# Antibody replacements against a PIN domain protein

The target is a PIN domain protein from Fuerstiella marisgermanici.

Target sequence: MVMDSSAVIAVLRREAGAENVIPHLRTALISSVNVAEVFYIAEAEGAGRSEISSALARMELTEVGFDREQAERLASLYSITRGGSVGFADRACLALADRYQLPVLTGDREWIKYDIDLDIRLFRHAEAA

Starting antibody Fv, with heavy (HC) and light (LC) chains each numbered sequentially: VH: EVQLQQSGAELVKPGASVKLSCTASGFTYTSFKMHWVKQRPEQGLEWIGRIYLQYDYTKYDPKFQGKATITADTSSNSAYLQLSSLTSEDTAVYYCSRRSGLLSLAYWGQGTLVTVSA VL: DIQMTQSPSSLSASLGGKVTITCKASQDIGNGLAWYQHKPGKGPRLLIHYASSLAPGIPSRFSGSGSGRDYSFSISNLEPEDIATYYCLQESDGYTFGGGTKLEIK

In silico complex, binder last:
């Protein structure tokens, strides 16, 4: 399982659906780009650097560095995610999942709309419109 | 190895419906997307649509809205294309296809010929 | 809806030669373009993806280039197995094939 930032943030904030993320944490991968996004979001909301680091350590996620081969995969995603709300860190998550052919766990329903041949799993259901 | 095996040729009458199948093998996970493409002689290739099985999420080219219905059965690793209200314009070879991860449509079935004749 | 204009519709060339096929999009498609080879009785074969990248197992005598709206595809050192119809495909917004180019080798 590869975690996007929304899954990790849901656990940190104890959001609805976090209970569906927790069983996967100890065997999950996360891109170092998504780790950077988690720090950025949490610190912008007032959390301390050491508090975030301690929380991530307790999750026992396997952090994977972002390398050249992943960068090339990320670049390939721009055409098939064009016009959507998918950001740079989201594409780094998808590139990691594609490299290892692993499922992705996300809270963002937009991801299922793209023509990406990856196993996209939602950990929560958004309220119906 | 990923393989896409399609059902056999169909000879059908105008106004009828037909349902084509495509069975995937060599995939290791339970959710996938399957695309359908139409090829008429001298007309080239046209994308019909695709389905994401796990979420019952389909997308069609507007040209095929109301003509084509794409469904799937995860238990048999199969996707289906139903064509309704058949006319001579529906006489074509129909392909199923799948992307290879982030690559373009890399896996293709052998094609199914549909002939609409009175 | 993005339209793709592919030219020429057919061409003939000699073994060992080089051919170039073009596609023009009705709007900017970035790197969202692929090239396919199609032979009768078989499904299409992916040659080039992301406008310029060779698909796995495709010989380097196939090449692609372009960006924005204008794309080119070339085959050098033509071989008898290259007799086929070639298509571009835009995948930036939906999927649109070009009209195809039938290649004959004399």

All structures here are predicted, and every binding outcome is computed from their interfaces rather than measured.

## Design 1: HC Leu102Phe

HC Leu102, in CDR-H3, rests against target Arg73, Leu77 and Asp98. Phenylalanine is predicted to weaken binding sharply. The complex cannot be modelled reliably, perhaps because a rigid ring does not fit where branched leucine does.

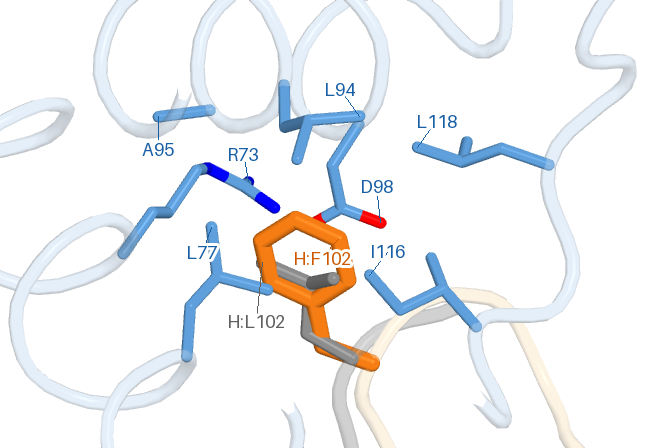
HC Leu102Phe near target Arg73, Leu77 and Asp98, with the old side chain gray, the new one orange and target residues blue. Throughout, dashed lines are the polar contacts of just the one model drawn; the description keeps to bonds found in a majority of the models.

## Design 2: HC Tyr55Val + LC Tyr95Arg

HC Tyr55, in CDR-H2, touches target Ile112 and hydrogen-bonds to the backbone of Ile120 and Leu122. LC Tyr95, in CDR-L3, hydrogen-bonds to target Asp115. The pair comes out behind in the prediction, with an uncertain binding geometry. Valine's side chain cannot hydrogen-bond, but either replacement could be responsible.

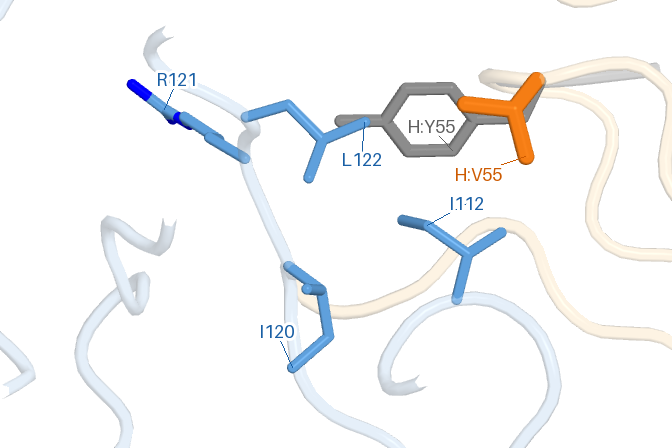
HC Tyr55Val beside target Ile112, Ile120 and Leu122.

## Design 3: LC Asn31Tyr + LC Ser92Met

LC Asn31, in CDR-L1, grazes target Ala75 and Ser79, while LC Ser92, in CDR-L3, hydrogen-bonds to target Arg82. Together the replacements are predicted to be strongly deleterious. No dependable structure emerges; added bulk or the missing serine hydroxyl may be the cause.

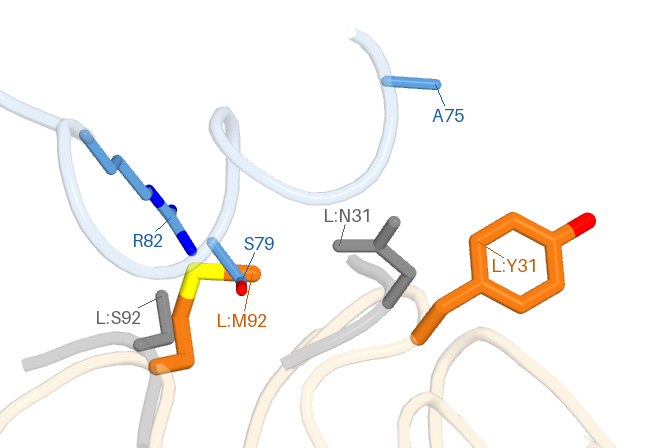
LC Asn31Tyr + LC Ser92Met with target Ala75, Ser79 and Arg82.

## Design 4: LC Asn31Gln

This replacement lengthens the amide side chain that brushes target Ala75 and Ser79. The design falls far behind in the prediction, and its placement is unresolved. Such faint original contacts explain little, though space beside this helix may be tight.

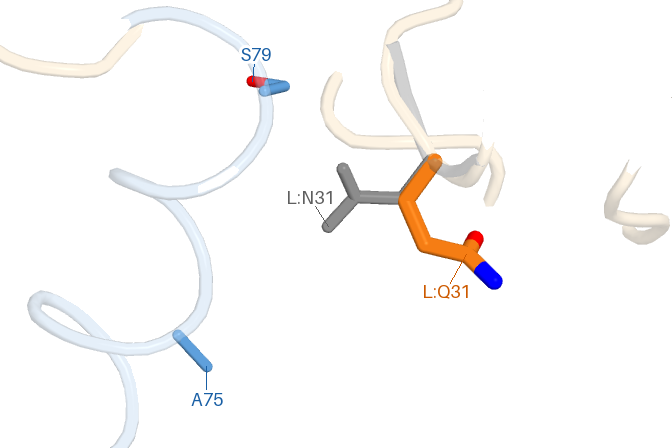
LC Asn31Gln next to target Ala75 and Ser79.

## Design 5: HC Tyr55Arg

HC Tyr55 lays its ring against target Ile112 and bonds to the Ile120–Leu122 strand. Arginine is predicted to weaken binding greatly, leaving no trustworthy model. It can donate hydrogen bonds, but probably cannot reproduce the combination of a flat nonpolar ring and a precisely held hydroxyl.

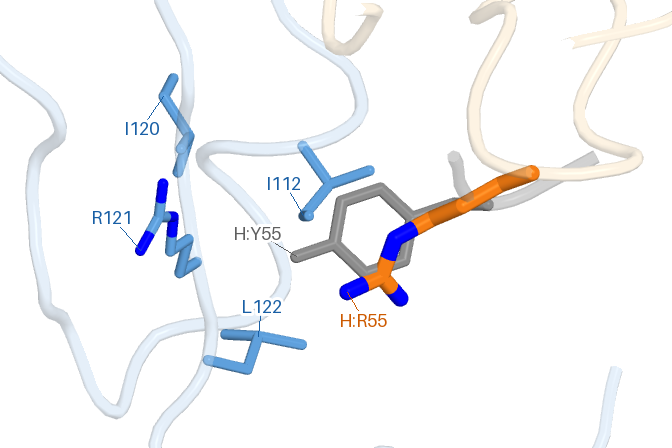
HC Tyr55Arg with target Ile112, Ile120, Arg121 and Leu122.

## Design 6: HC Leu102Tyr

Tyrosine replaces the leucine nestled against target Arg73, Leu77 and Asp98. The change is predicted to be highly deleterious, and the arrangement of the complex is unclear. Both aromatics fare badly, suggesting a shape mismatch that a hydroxyl cannot repair.

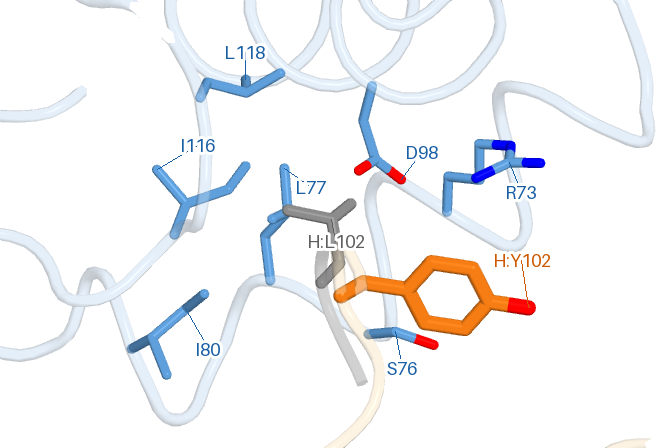
HC Leu102Tyr among target Arg73, Leu77, Ile80 and Asp98.

## Design 7: HC Lys33Ile

HC Lys33, in CDR-H1, touches target Asp115 and hydrogen-bonds to the backbone of Tyr114. Isoleucine is predicted to strengthen binding, and this becomes the working design.

HC Ile33 lies against target Asp115 and Asp117, and its backbone hydrogen-bonds to Asp117. HC Phe32 gains contact with target Leu118 and Asp119, while HC Arg99 loses its hydrogen bond to the Asp115 backbone. A compact, nonpolar side chain may let CDR-H1 settle closer to this acidic loop.

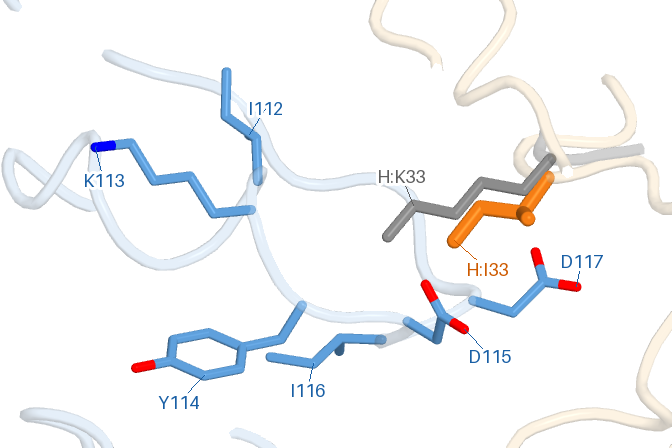
HC Lys33Ile along target Tyr114, Asp115, Ile116 and Asp117.

## Design 8: HC Met34Ile + HC Arg99Lys + LC Gly30Ser

HC Met34, in CDR-H1, has no stable target contact. HC Arg99, in CDR-H3, only skims target Ile80, Asp115 and Asp117, and LC Gly30, in CDR-L1, skims Arg82. The combination comes out far ahead in the prediction, and all three replacements enter the working design.

HC Lys99 forms a salt bridge with target Asp115 and hydrogen-bonds to its backbone. HC His35 also bonds to Asp115, although HC Arg50 loses its salt bridge there. HC Ile34 makes no steady contact, and LC Ser30 lightly touches target Tyr78, Ser79 and Arg82. Better pairing around Asp115 is a plausible reason, but no replacement is tested alone.

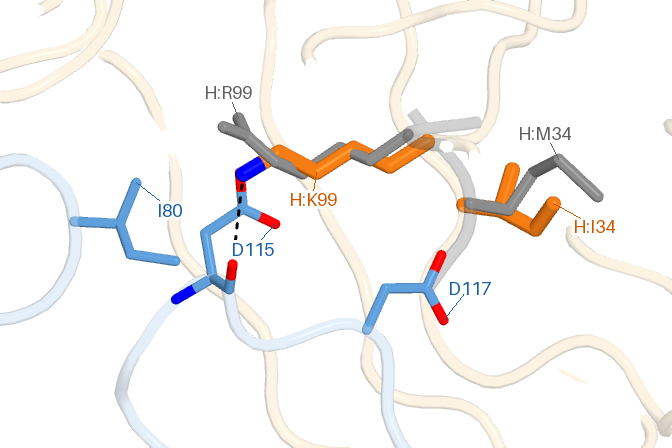
HC Arg99Lys + HC Met34Ile, with target Ile80, Asp115 and Asp117.

## Design 9: HC Ser100Arg

HC Ser100, in CDR-H3, makes no lasting contact with the target. Arginine is predicted to weaken binding. It finds no partner either, while HC Phe32 loses target Leu118 and Asp119, and HC Ile33 loses Ile116. The effect appears indirect, perhaps a shift in the neighbouring loop.

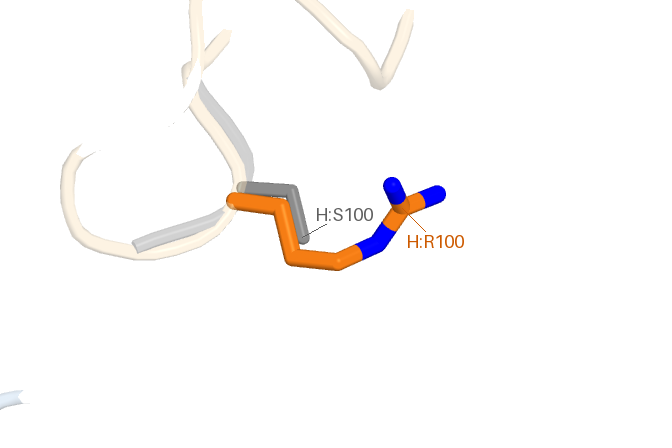
HC Ser100Arg, with no target residue close enough to be drawn.

## Design 10: HC Tyr57Phe

HC Tyr57, in CDR-H2, leans on target Ile112 and Lys113. Removing its hydroxyl is predicted to be severely deleterious. Phenylalanine keeps both contacts, so they do not explain the result. Elsewhere, hydrogen bonds from HC His35 to target Asp115 and from HC Tyr52 to target Ile120 disappear, though HC Arg50 regains its salt bridge. The hydroxyl may help position its neighbours.

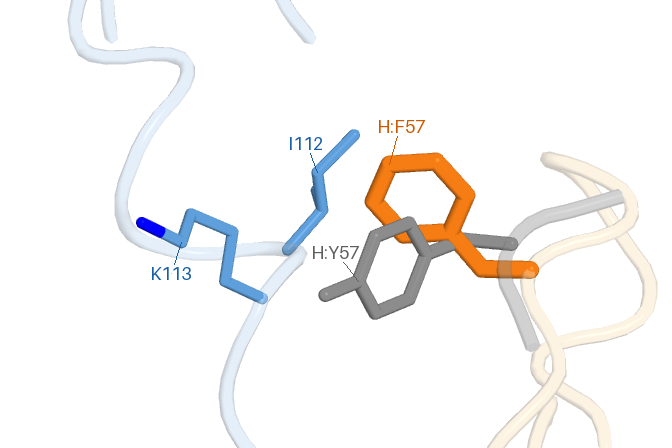
HC Tyr57Phe against target Ile112 and Lys113.

## Design 11: HC His35Lys + HC Tyr57Trp + HC Arg98Asn

HC His35 hydrogen-bonds to target Asp115, HC Tyr57 touches Ile112 and Lys113, and HC Arg98 forms a salt bridge with Asp117. The prediction puts this design far behind, without a credible complex. Asparagine cannot keep the salt bridge, and the other replacements may crowd the interface; their effects cannot be separated.

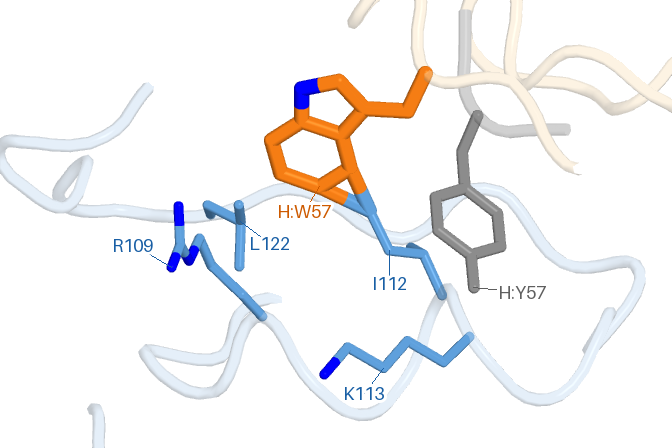
HC Tyr57Trp near target Arg109, Ile112, Lys113 and Leu122.

## Design 12: HC Gly101Asn + LC Tyr50Thr

HC Gly101, in CDR-H3, brushes target Asp98, Gln101 and Asp117. LC Tyr50, in CDR-L2, sits against target Ser76. These replacements are predicted to weaken binding.

HC Asn101 hydrogen-bonds to target Gln101, but HC Leu102 loses its backbone bond to target Asp98, and LC Thr50 scarcely reaches Ser76. The new bond apparently fails to offset the lost ring, reduced loop flexibility, or both.

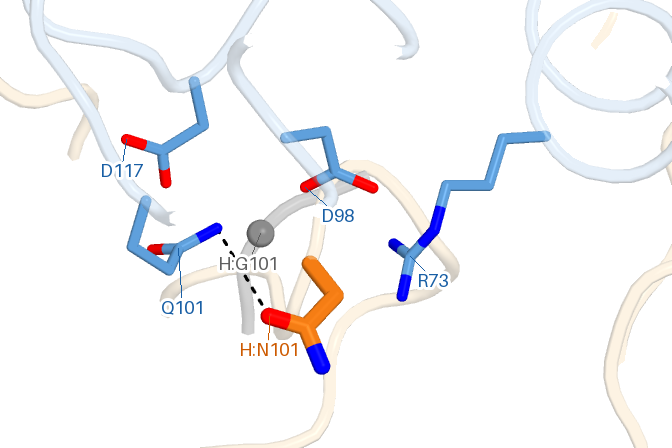
HC Gly101Asn with target Asp98, Gln101 and Asp117.

## Design 13: HC Ile33Arg

HC Ile33 lies along target Asp115, Ile116 and Asp117. With arginine, the design comes out behind in the prediction. HC Arg33 hydrogen-bonds to the backbone of target Tyr114, Ile116 and Leu118, but HC Phe32 loses Leu118 and Asp119. Like the original lysine, this long, charged side chain may prevent a close fit.

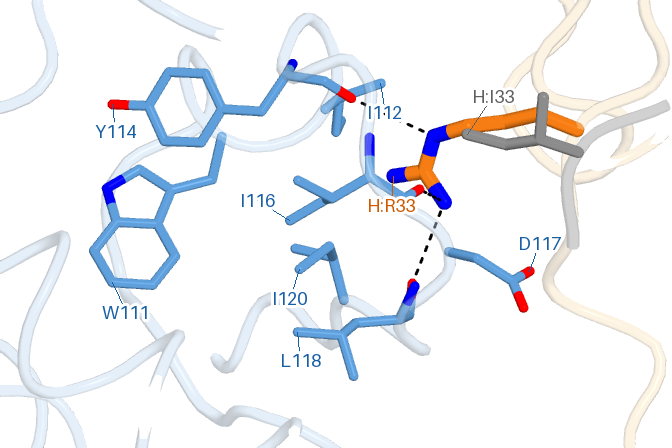
HC Ile33Arg beside target Tyr114, Ile116, Asp117 and Leu118.

## Design 14: HC Phe32Trp + HC Tyr57Asn + HC Gly101Tyr

HC Phe32 covers target Asp117, Leu118 and Asp119, HC Tyr57 touches Ile112 and Lys113, and HC Gly101 grazes Asp98, Gln101 and Asp117. A large weakening of binding is predicted, and the complex is poorly defined. Crowding at HC 32 or 101, or losing the ring at HC 57, could each contribute.

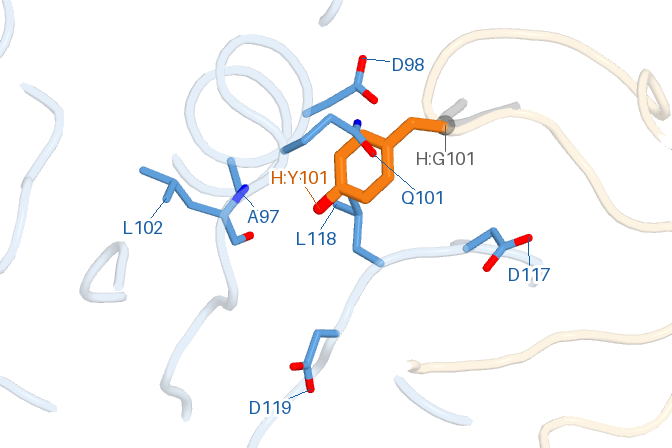
HC Gly101Tyr, laid onto the earlier design's pose, near target Asp98, Gln101 and Asp117.

## Design 15: LC Glu91Tyr + LC Tyr95Ser

In CDR-L3, LC Glu91 makes slight contact with target Ser79, and LC Tyr95 hydrogen-bonds to target Asp115. The pair is predicted to be beneficial and joins the working design.

LC Tyr91 rests on target Ile80, while LC Ser95 has no persistent contact. LC Ser30 and LC Ser92 gain hydrogen bonds to target Ser79. A ring probably suits nonpolar Ile80 better than a carboxylate, and the smaller serine may make room, but neither replacement is isolated.

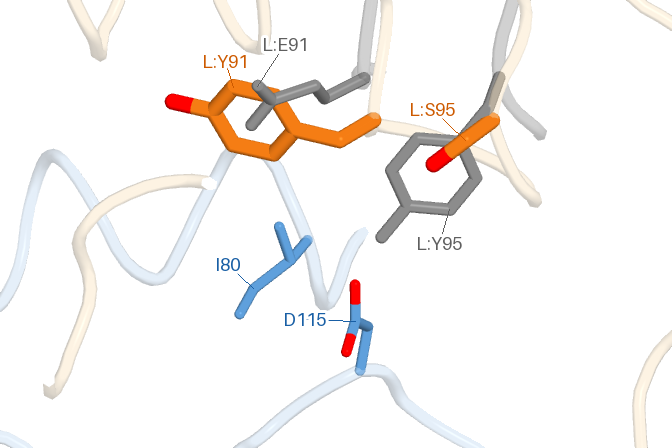
LC Glu91Tyr + LC Tyr95Ser with target Ile80 and Asp115.

## The final design

Design 15 is the best overall, far ahead of the start in the prediction and with a confidently modelled interface. It carries HC Lys33Ile + HC Met34Ile + HC Arg99Lys + LC Gly30Ser + LC Glu91Tyr + LC Tyr95Ser.

Final sequence: VH: EVQLQQSGAELVKPGASVKLSCTASGFTYTSFIIHWVKQRPEQGLEWIGRIYLQYDYTKYDPKFQGKATITADTSSNSAYLQLSSLTSEDTAVYYCSRKSGLLSLAYWGQGTLVTVSA VL: DIQMTQSPSSLSASLGGKVTITCKASQDISNGLAWYQHKPGKGPRLLIHYASSLAPGIPSRFSGSGSGRDYSFSISNLEPEDIATYYCLQYSDGSTFGGGTKLEIK

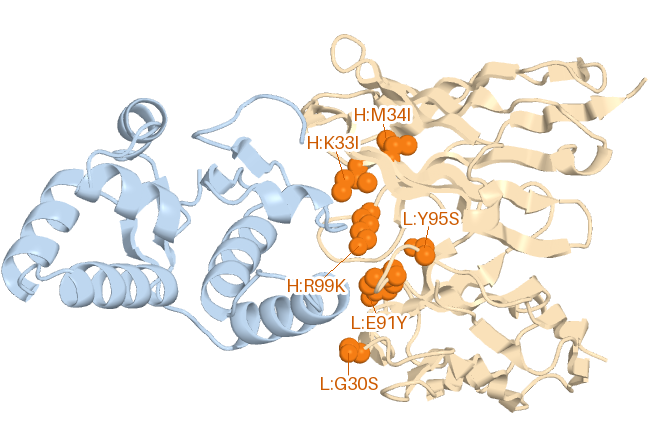
The final complex, with the target pale blue, the binder pale orange and side chains that differ from the start as orange spheres.

## What this target wants from a binder

At the target's acidic loop, the predictions favor HC Lys99 and HC His35 pairing with Asp115, HC Arg98 pairing with Asp117, and compact, nonpolar HC Ile33 alongside. Around target Ile112, Lys113 and the Ile120–Leu122 strand, they favor tyrosines at HC 52, 55 and 57, offering rings and hydroxyls.

On the helical side, the favored design sets HC Leu102 against target Leu77 and Asp98, LC Tyr50 against Ser76, and LC Tyr91 against Ile80. Small, polar LC Ser30 and LC Ser92 bond to target Ser79, and LC Asp28 pairs with target Arg82. Several of these choices are tested only in combination, and HC Tyr52 and LC Asp28 are never varied.

The predictions disfavor aromatics at HC 102, longer side chains at LC 31, phenylalanine at HC 57, and arginine at HC 33, 55 or 100. Positive charge appears useful where it meets a target carboxylate, and extra hydrogen bonds appear not to pay when they disturb the neighbouring fit.